Designing a nanobody against a bacterial DUF45 domain

The surface this nanobody covers on its target, a bacterial DUF45 domain-containing protein, is built from helices and neighbouring loops. It mixes aromatic and aliphatic side chains with charged groups and exposed backbone. All structures and binding effects described here are model predictions, and experiments might show otherwise.

Target sequence: MLQSLLKTEIIRLLPKWEKITDLHPTSWQTKYMTFRWGTCNTKIGKIWFNVQLAKRTPECLEYVILHELIHLIEKSHNERFVSFMDKYMPMWR

Starting nanobody sequence: EVKLVESGGGLVQPGGSLRLSCAASGSSSFLWLMGWYRQTPGKQRDLVADILGSGAASYGDSVKGRFTISRDNTKNTVYLQMNSLKPEDTAVYYCYGTDLDEVQYWGQGTQVTVSS

In silico complex, binder last:
Amino acid sequence: MLQSLLKTEIIRLLPKWEKITDLHPTSWQTKYMTFRWGTCNTKIGKIWFNVQLAKRTPECLEYVILHELIHLIEKSHNERFVSFMDKYMPMWR
Amino acid sequence: EVKLVESGGGLVQPGGSLRLSCAASGSSSFLWLMGWYRQTPGKQRDLVADILGSGAASYGDSVKGRFTISRDNTKNTVYLQMNSLKPEDTAVYYCYGTDLDEVQYWGQGTQVTVSS
Repeated sequence: MLQSLLKTEIIRLLPKWEKITDLHPTSWQTKYMTFRWGTCNTKIGKIWFNVQLAKRTPECLEYVILHELIHLIEKSHNERFVSFMDKYMPMWR
Repeated sequence: EVKLVESGGGLVQPGGSLRLSCAASGSSSFLWLMGWYRQTPGKQRDLVADILGSGAASYGDSVKGRFTISRDNTKNTVYLQMNSLKPEDTAVYYCYGTDLDEVQYWGQGTQVTVSS
């Protein structure tokens, strides 16, 4: 139930952010995670979303989507990473 | 390092209200998600509410309509207005926040007791 609802939201929202950023994962999946909201395997371009996002707002999911998309081009949370967040989601902070 | 300090807990009668505050200090890291969990003895922590830097909020089912979360980004502070309190709301309330690195910070907790 929760995982199905989350996948429906990802199907709706991920293409929006792919279009805005021109960043495209090769694949994505959901799984339960204890300590993270999402991860990105930058070698293969796969993004994992925490199923717990299903209990949060769509805006929270959009934050995680953008965060993990940026990891496709920037592995660490450096100044360049932050500049992409500021550009694409100015209200994130 | 970020430190979270809760305040505003206490003893209140059923039907009463309390306002919890949690101030973040120390680090320059922005906490894009801040919120509250609560825990009763012998149980896991339950989500009460959380709020994004944008002001978008989520609530646990048992508190929806009675509690309101808000934040002041200039003060790095999150607030929980708790109305229509019930004995079942008795718990230790923990502030939490998540930074860009997804590091989770937790406060020490503040006791809320709803009893006649």

Residues are numbered sequentially along each chain, without an antibody numbering scheme. Each trial alters the baseline, the best design so far, and substitutions always refer to the binder.

1. It would seem that L33M+S58T leaves predicted affinity about where it was. In CDR1, methionine packs against target W37 as leucine did. In CDR2, S58 hydrogen-bonds to the backbone of target T57, whereas threonine only grazes that region, and binder A56 also loses contact with target E59. These contacts may contribute little, or the two changes may offset each other. The starting design remains the baseline.

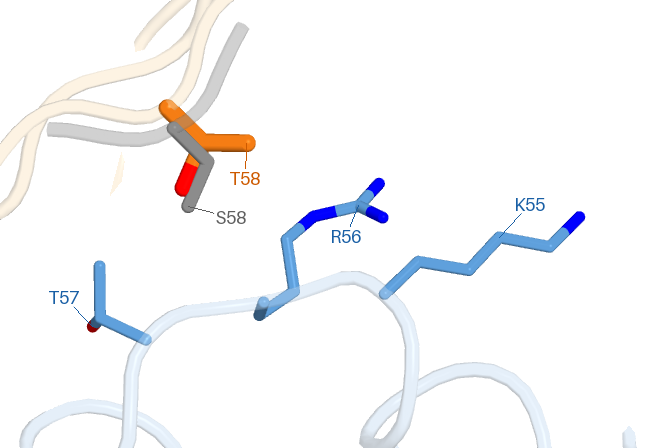
S58T beside target K55, R56 and T57, with the old side chain in gray, the new one in orange and target residues in blue. Only one of the repeated predictions is pictured each time, with dashes for its possible hydrogen bonds; some don't hold up in repeat predictions, and the text doesn't count them.

2. Against the baseline, the S54M variant roughly ties on predicted affinity. This CDR2 serine donates a hydrogen bond to target E59, while methionine packs against target E59 and M91. A polar contact appears to be traded for nonpolar contact of similar worth, and the substitution is not kept.

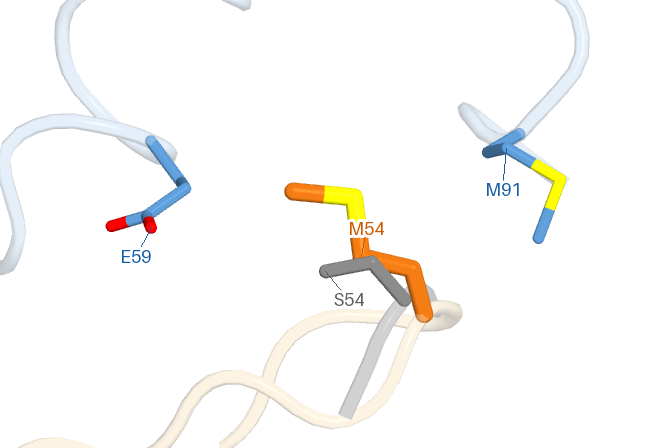
S54M with target E59 and M91.

3. The L100N mutation is predicted to compromise affinity severely. L100, in CDR3, rests against the rings of target H77, F81 and W92, and with asparagine the binder has no reliably modelled pose. An amide is costly to remove from water and poorly suited to this largely nonpolar site, which probably explains the loss. Leucine stays.

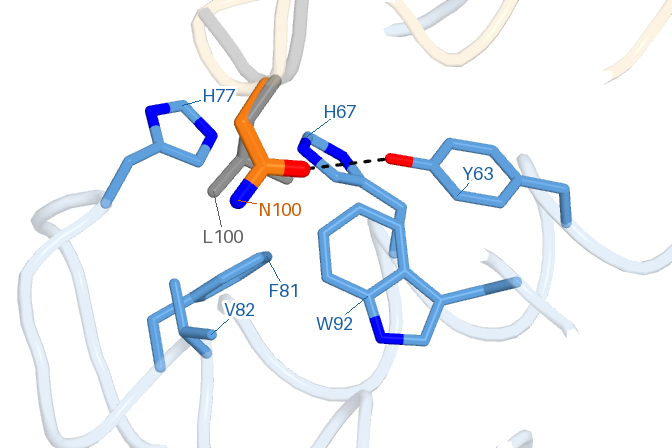
L100N among target Y63, H67, H77, F81, V82 and W92.

4. In silico, L52I+D101R should raise affinity for the target. Isoleucine keeps the CDR2 leucine's packing on target E59 and C60. In CDR3, arginine still lies against target H77 but lacks the aspartate's hydrogen bond to it. Binder A56 gains contact with target T57, and binder S54 loses its bond to target E59. These contacts do not clearly explain the gain, and neither substitution can be credited alone. Both enter the baseline.

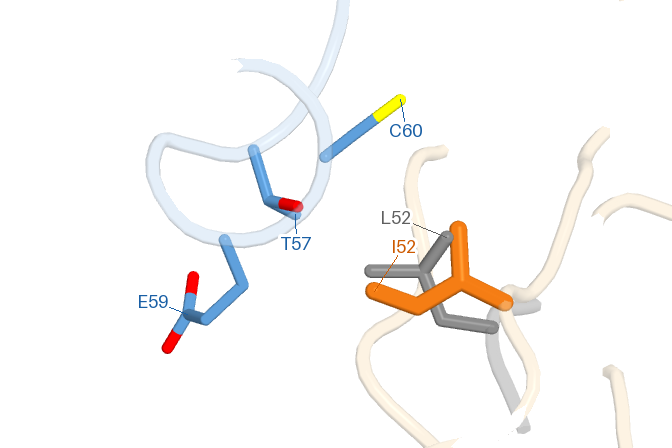
L52I with target T57, E59 and C60.

5. Where W32F is made, the binder's predicted affinity slips. The CDR1 tryptophan spans target W37, C60, Y63 and W92, but phenylalanine reaches only Y63. Binder S54 regains its hydrogen bond to target E59 without making up the difference. The larger indole ring seems necessary to bridge this hydrophobic patch, and W32 is retained.

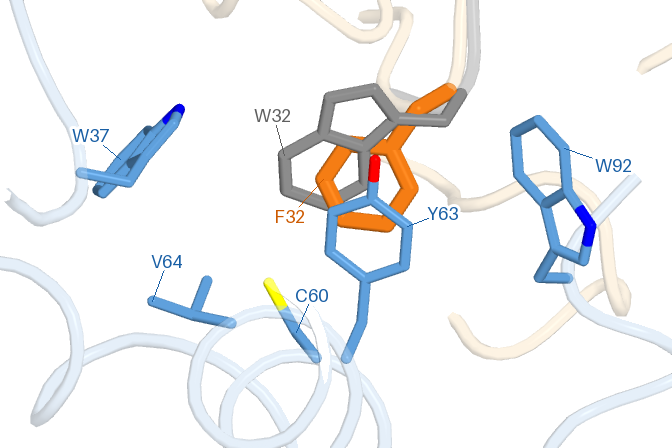
W32F among target W37, C60, Y63, V64 and W92.

6. It would seem that F30M+S58Q leaves predicted affinity far lower. In the baseline, F30 of CDR1 packs on target W92 and R93, while S58 touches target R56 and bonds to the backbone of T57. The variant cannot be placed on the target with confidence. Losing a flat ring or lengthening a small polar side chain could each be responsible, and the pair is discarded.

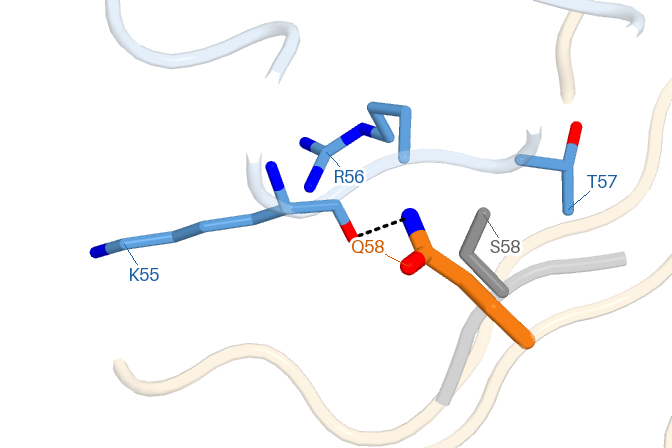
S58Q beside target K55, R56 and T57.

7. Against the baseline, the Q104M variant loses on predicted affinity. Q104, in CDR3, packs on target F35 and hydrogen-bonds to its backbone. Methionine gives up both contacts and leans on target W37 instead. The side chains are similar in length, so the amide's ability to bond with exposed backbone is probably what matters. Glutamine stays.

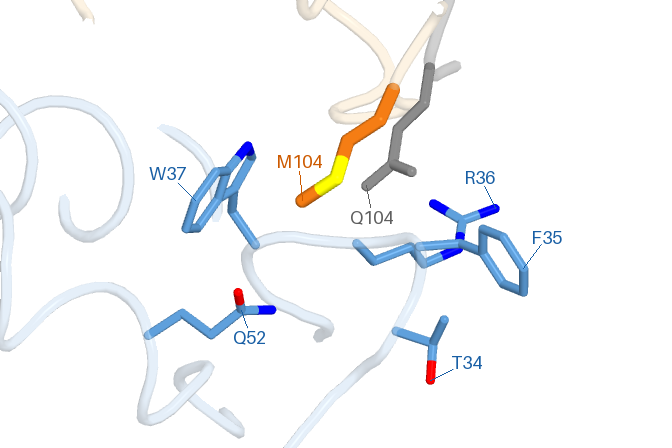
Q104M with target T34, F35, R36, W37 and Q52.

8. The W32F+L33D mutations are predicted to compromise affinity severely. They alter two adjacent CDR1 residues that both pack on target W37, and no dependable pose results. W32F alone costs less on the same baseline (trial 5), so L33D appears to add to the damage, plausibly by putting a carboxylate where leucine covered an aromatic ring. Neither is kept.

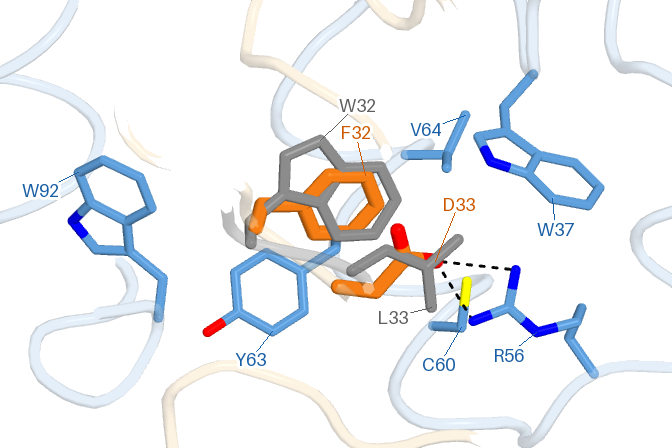
W32F+L33D with target W37, R56, C60, Y63, V64 and W92.

9. In silico, E102Q should raise affinity substantially. The CDR3 glutamate hydrogen-bonds to target H67 and to the backbone of W37 and G38, but it sits close to the like charge of target E68. Glutamine preserves the backbone bonds, packs on target R36 and forms a hydrogen bond to E68, although the bond to H67 is lost. The likely reason for the gain is that a neutral amide of nearly the same shape turns repulsion into attraction. E102Q joins the baseline.

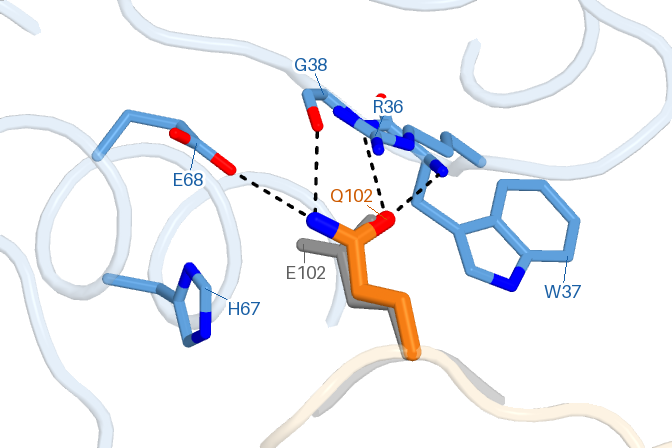
E102Q with target R36, W37, G38, H67 and E68.

10. Where G53L+Q104T is made, predicted affinity falls sharply. The CDR2 glycine only skims target M91 and W92, whereas leucine packs on W92 and R93. Threonine at 104 loses the glutamine's packing on target F35 and finds no lasting partner. Binder Y96 gains a hydrogen bond to target R56. Losing Q104 is consistent with trial 7, but replacing glycine may also strain CDR2, and the two effects cannot be separated. The baseline is unchanged.

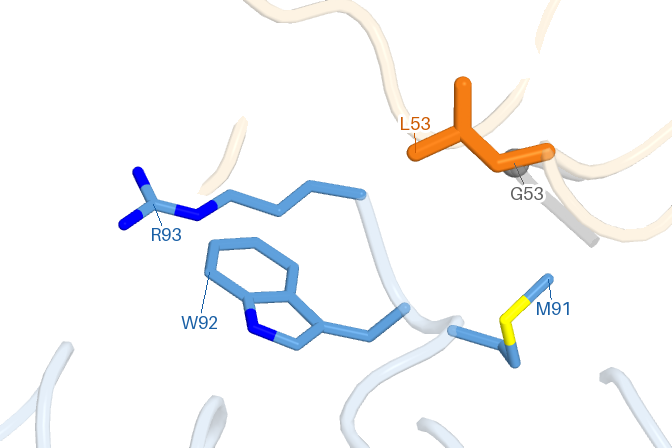
G53L beside target M91, W92 and R93.

11. It would seem that L33R+A56L leaves predicted affinity much lower. L33 ordinarily covers target W37, and A56 of CDR2 lies against target T57 and E59. The variant's position on the target is uncertain, so no new contacts can be trusted. A charge at 33 may again be unwelcome, this time a positive one, although the branched leucine at 56 could contribute. Both are dropped.

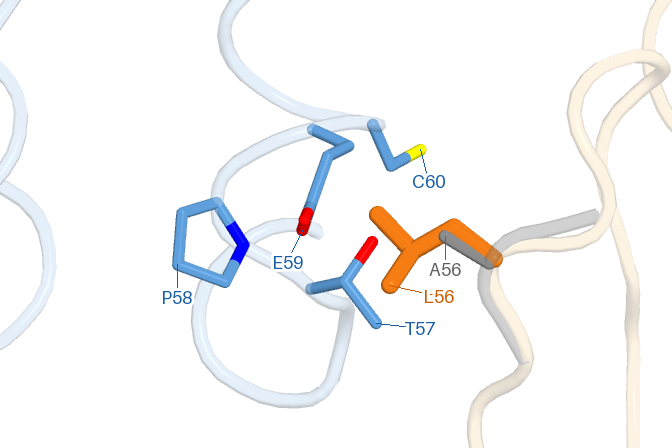
A56L, with the variant laid onto the earlier design's pose, beside target T57, P58, E59 and C60.

12. Against the baseline, the A56Q variant is about level on predicted affinity. Glutamine packs on target T57 and E59 just as alanine does, and adds no hydrogen bond. The position evidently has room for a longer, flexible side chain but gains nothing from this one. Alanine stays.

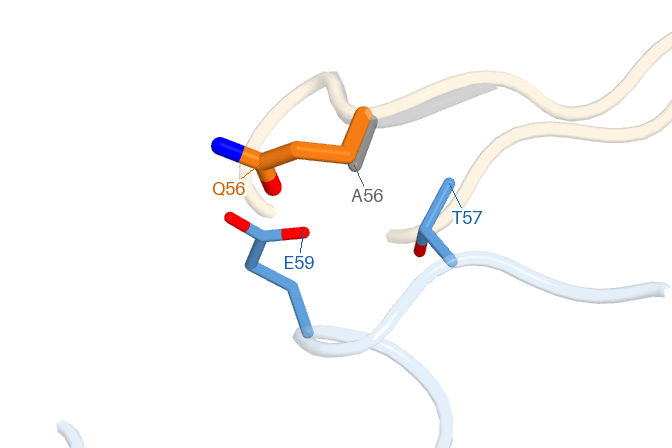
A56Q with target T57 and E59.

13. The S54W+L100I mutations are predicted to boost affinity. S54 now makes only glancing contact with target M91, whereas tryptophan packs against target Y63, M89, M91 and W92. Isoleucine at 100 keeps the leucine's backbone hydrogen bonds to target H67 and H77 and its packing on F81 and W92, but no longer packs on the histidines. Binder W32 gains a hydrogen bond to target Y63, and binder Q104 gains one to the backbone of target T34. The indole's broad coverage, wider than methionine's in trial 2, is an appealing explanation, but neither substitution is tested alone. Both are carried forward.

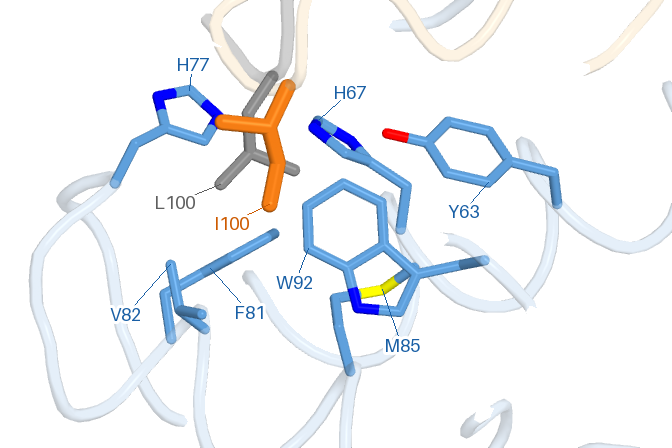
L100I among target Y63, H67, H77, F81, V82, M85 and W92.

14. In silico, F30W+I100F should lower affinity. Tryptophan at 30 keeps the packing on target W92 and R93 and adds a hydrogen bond to the W92 backbone. Phenylalanine at 100 extends its packing to target H77 and V82 but loses the backbone bond to H77. Three other hydrogen bonds disappear, from binder W32, Y96 and Q104 to target Y63, W37 and T34, respectively. One or both larger rings may nudge the binder out of register, and the baseline stands.

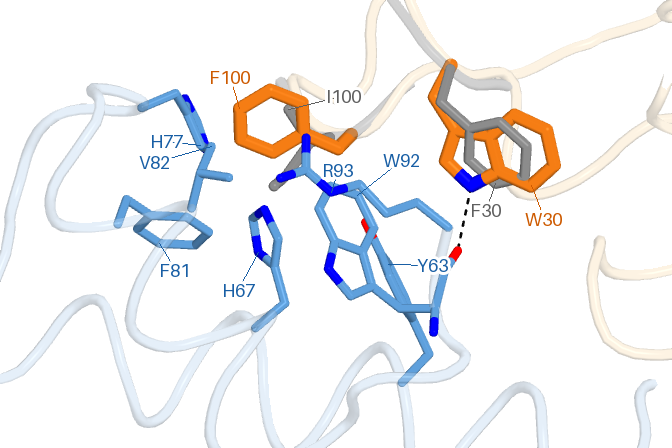
F30W+I100F with target Y63, H67, H77, F81, V82, W92 and R93.

15. Where D50F+I52T is made, predicted affinity drops steeply. In CDR2, D50 forms a salt bridge with target R56, and I52 packs on target E59 and C60. Phenylalanine cannot supply the charge, threonine offers less nonpolar surface, and no convincing pose emerges. Either change could account for the loss, and neither is adopted.

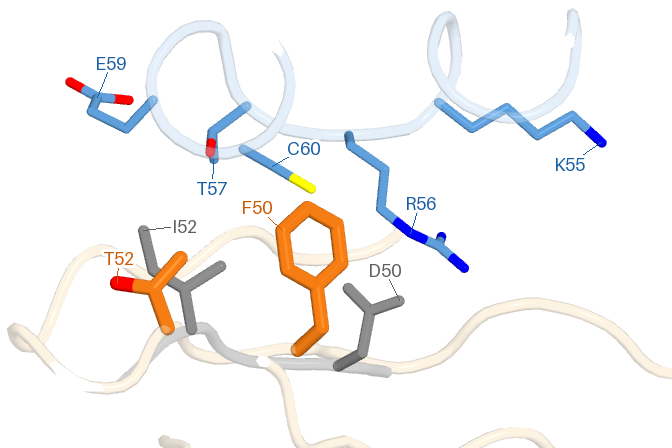
D50F+I52T with target K55, R56, T57, E59 and C60.

16. It would seem that L33I+Q102L leaves predicted affinity far lower. Isoleucine at 33 only brushes target W37, on which leucine packed. Leucine at 102 packs on target W37 and H67 but forfeits the glutamine's hydrogen bonds to E68 and the W37 and G38 backbone. Binder W32 also loses its bond to target Y63, and binder D50 and I52 lose packing on target R56 and C60. Stranding polar groups near 102 is a plausible cause, though branching at 33 may share the blame. The pair is not kept.

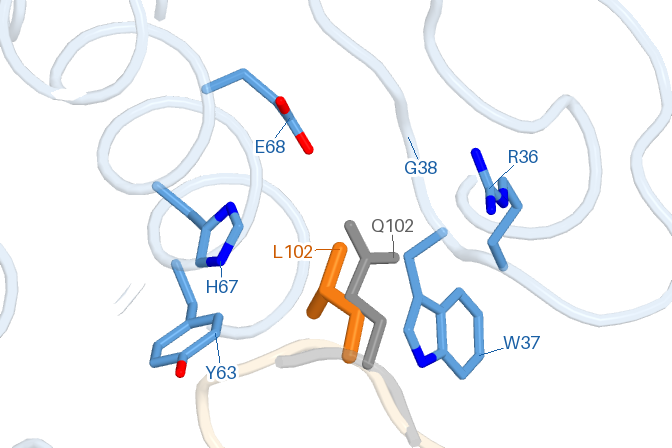
Q102L with target R36, W37, G38, Y63, H67 and E68.

The best design overall is that of trial 13, which carries L52I+S54W+L100I+D101R+E102Q. It has a confidently modelled interface and is predicted to bind far better than the starting nanobody.

Final sequence: EVKLVESGGGLVQPGGSLRLSCAASGSSSFLWLMGWYRQTPGKQRDLVADIIGWGAASYGDSVKGRFTISRDNTKNTVYLQMNSLKPEDTAVYYCYGTDIRQVQYWGQGTQVTVSS

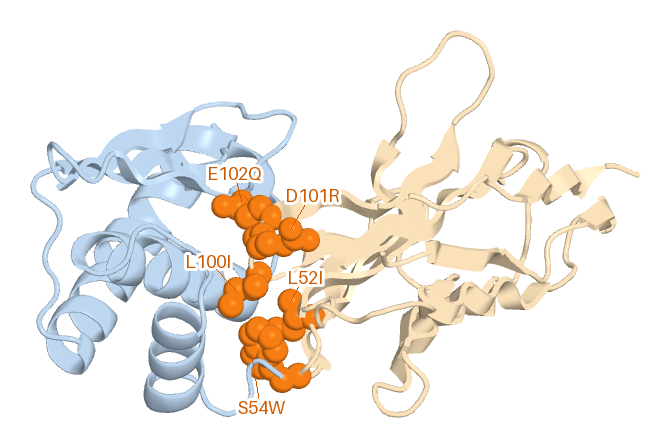
The whole final complex, with the target in pale blue, the binder in pale orange and side chains that differ from the start as orange spheres.

The predictions favor a binder that covers the target's nonpolar patches closely. They prefer tryptophan at binder position 32, across target W37, C60 and Y63, and leucine or isoleucine at 100, against target F81 and W92. Binder F30 on target W92 and R93, leucine or perhaps methionine at 33 on target W37, and an aliphatic residue at 52 on target C60 extend this coverage. Binder W54, over target Y63, M89, M91 and W92, also belongs to the favored design, although its individual worth, like that of I52, I100 and R101, is unresolved.

The polar surface calls for matched partners. The clearest preference is for glutamine at binder position 102, bonding to target E68 and the backbone of W37 and G38. A second glutamine, at 104, suits the backbone of target T34 and F35, and binder D50 supplies the countercharge to target R56. The predictions argue against a negative charge beside target E68, an amide at 100, a smaller ring at 32 and methionine in place of Q104. On the weaker evidence of paired substitutions, they also discourage charge at 33, leucine at 53 or 102, enlarging both 30 and 100, and giving up the salt bridge at 50.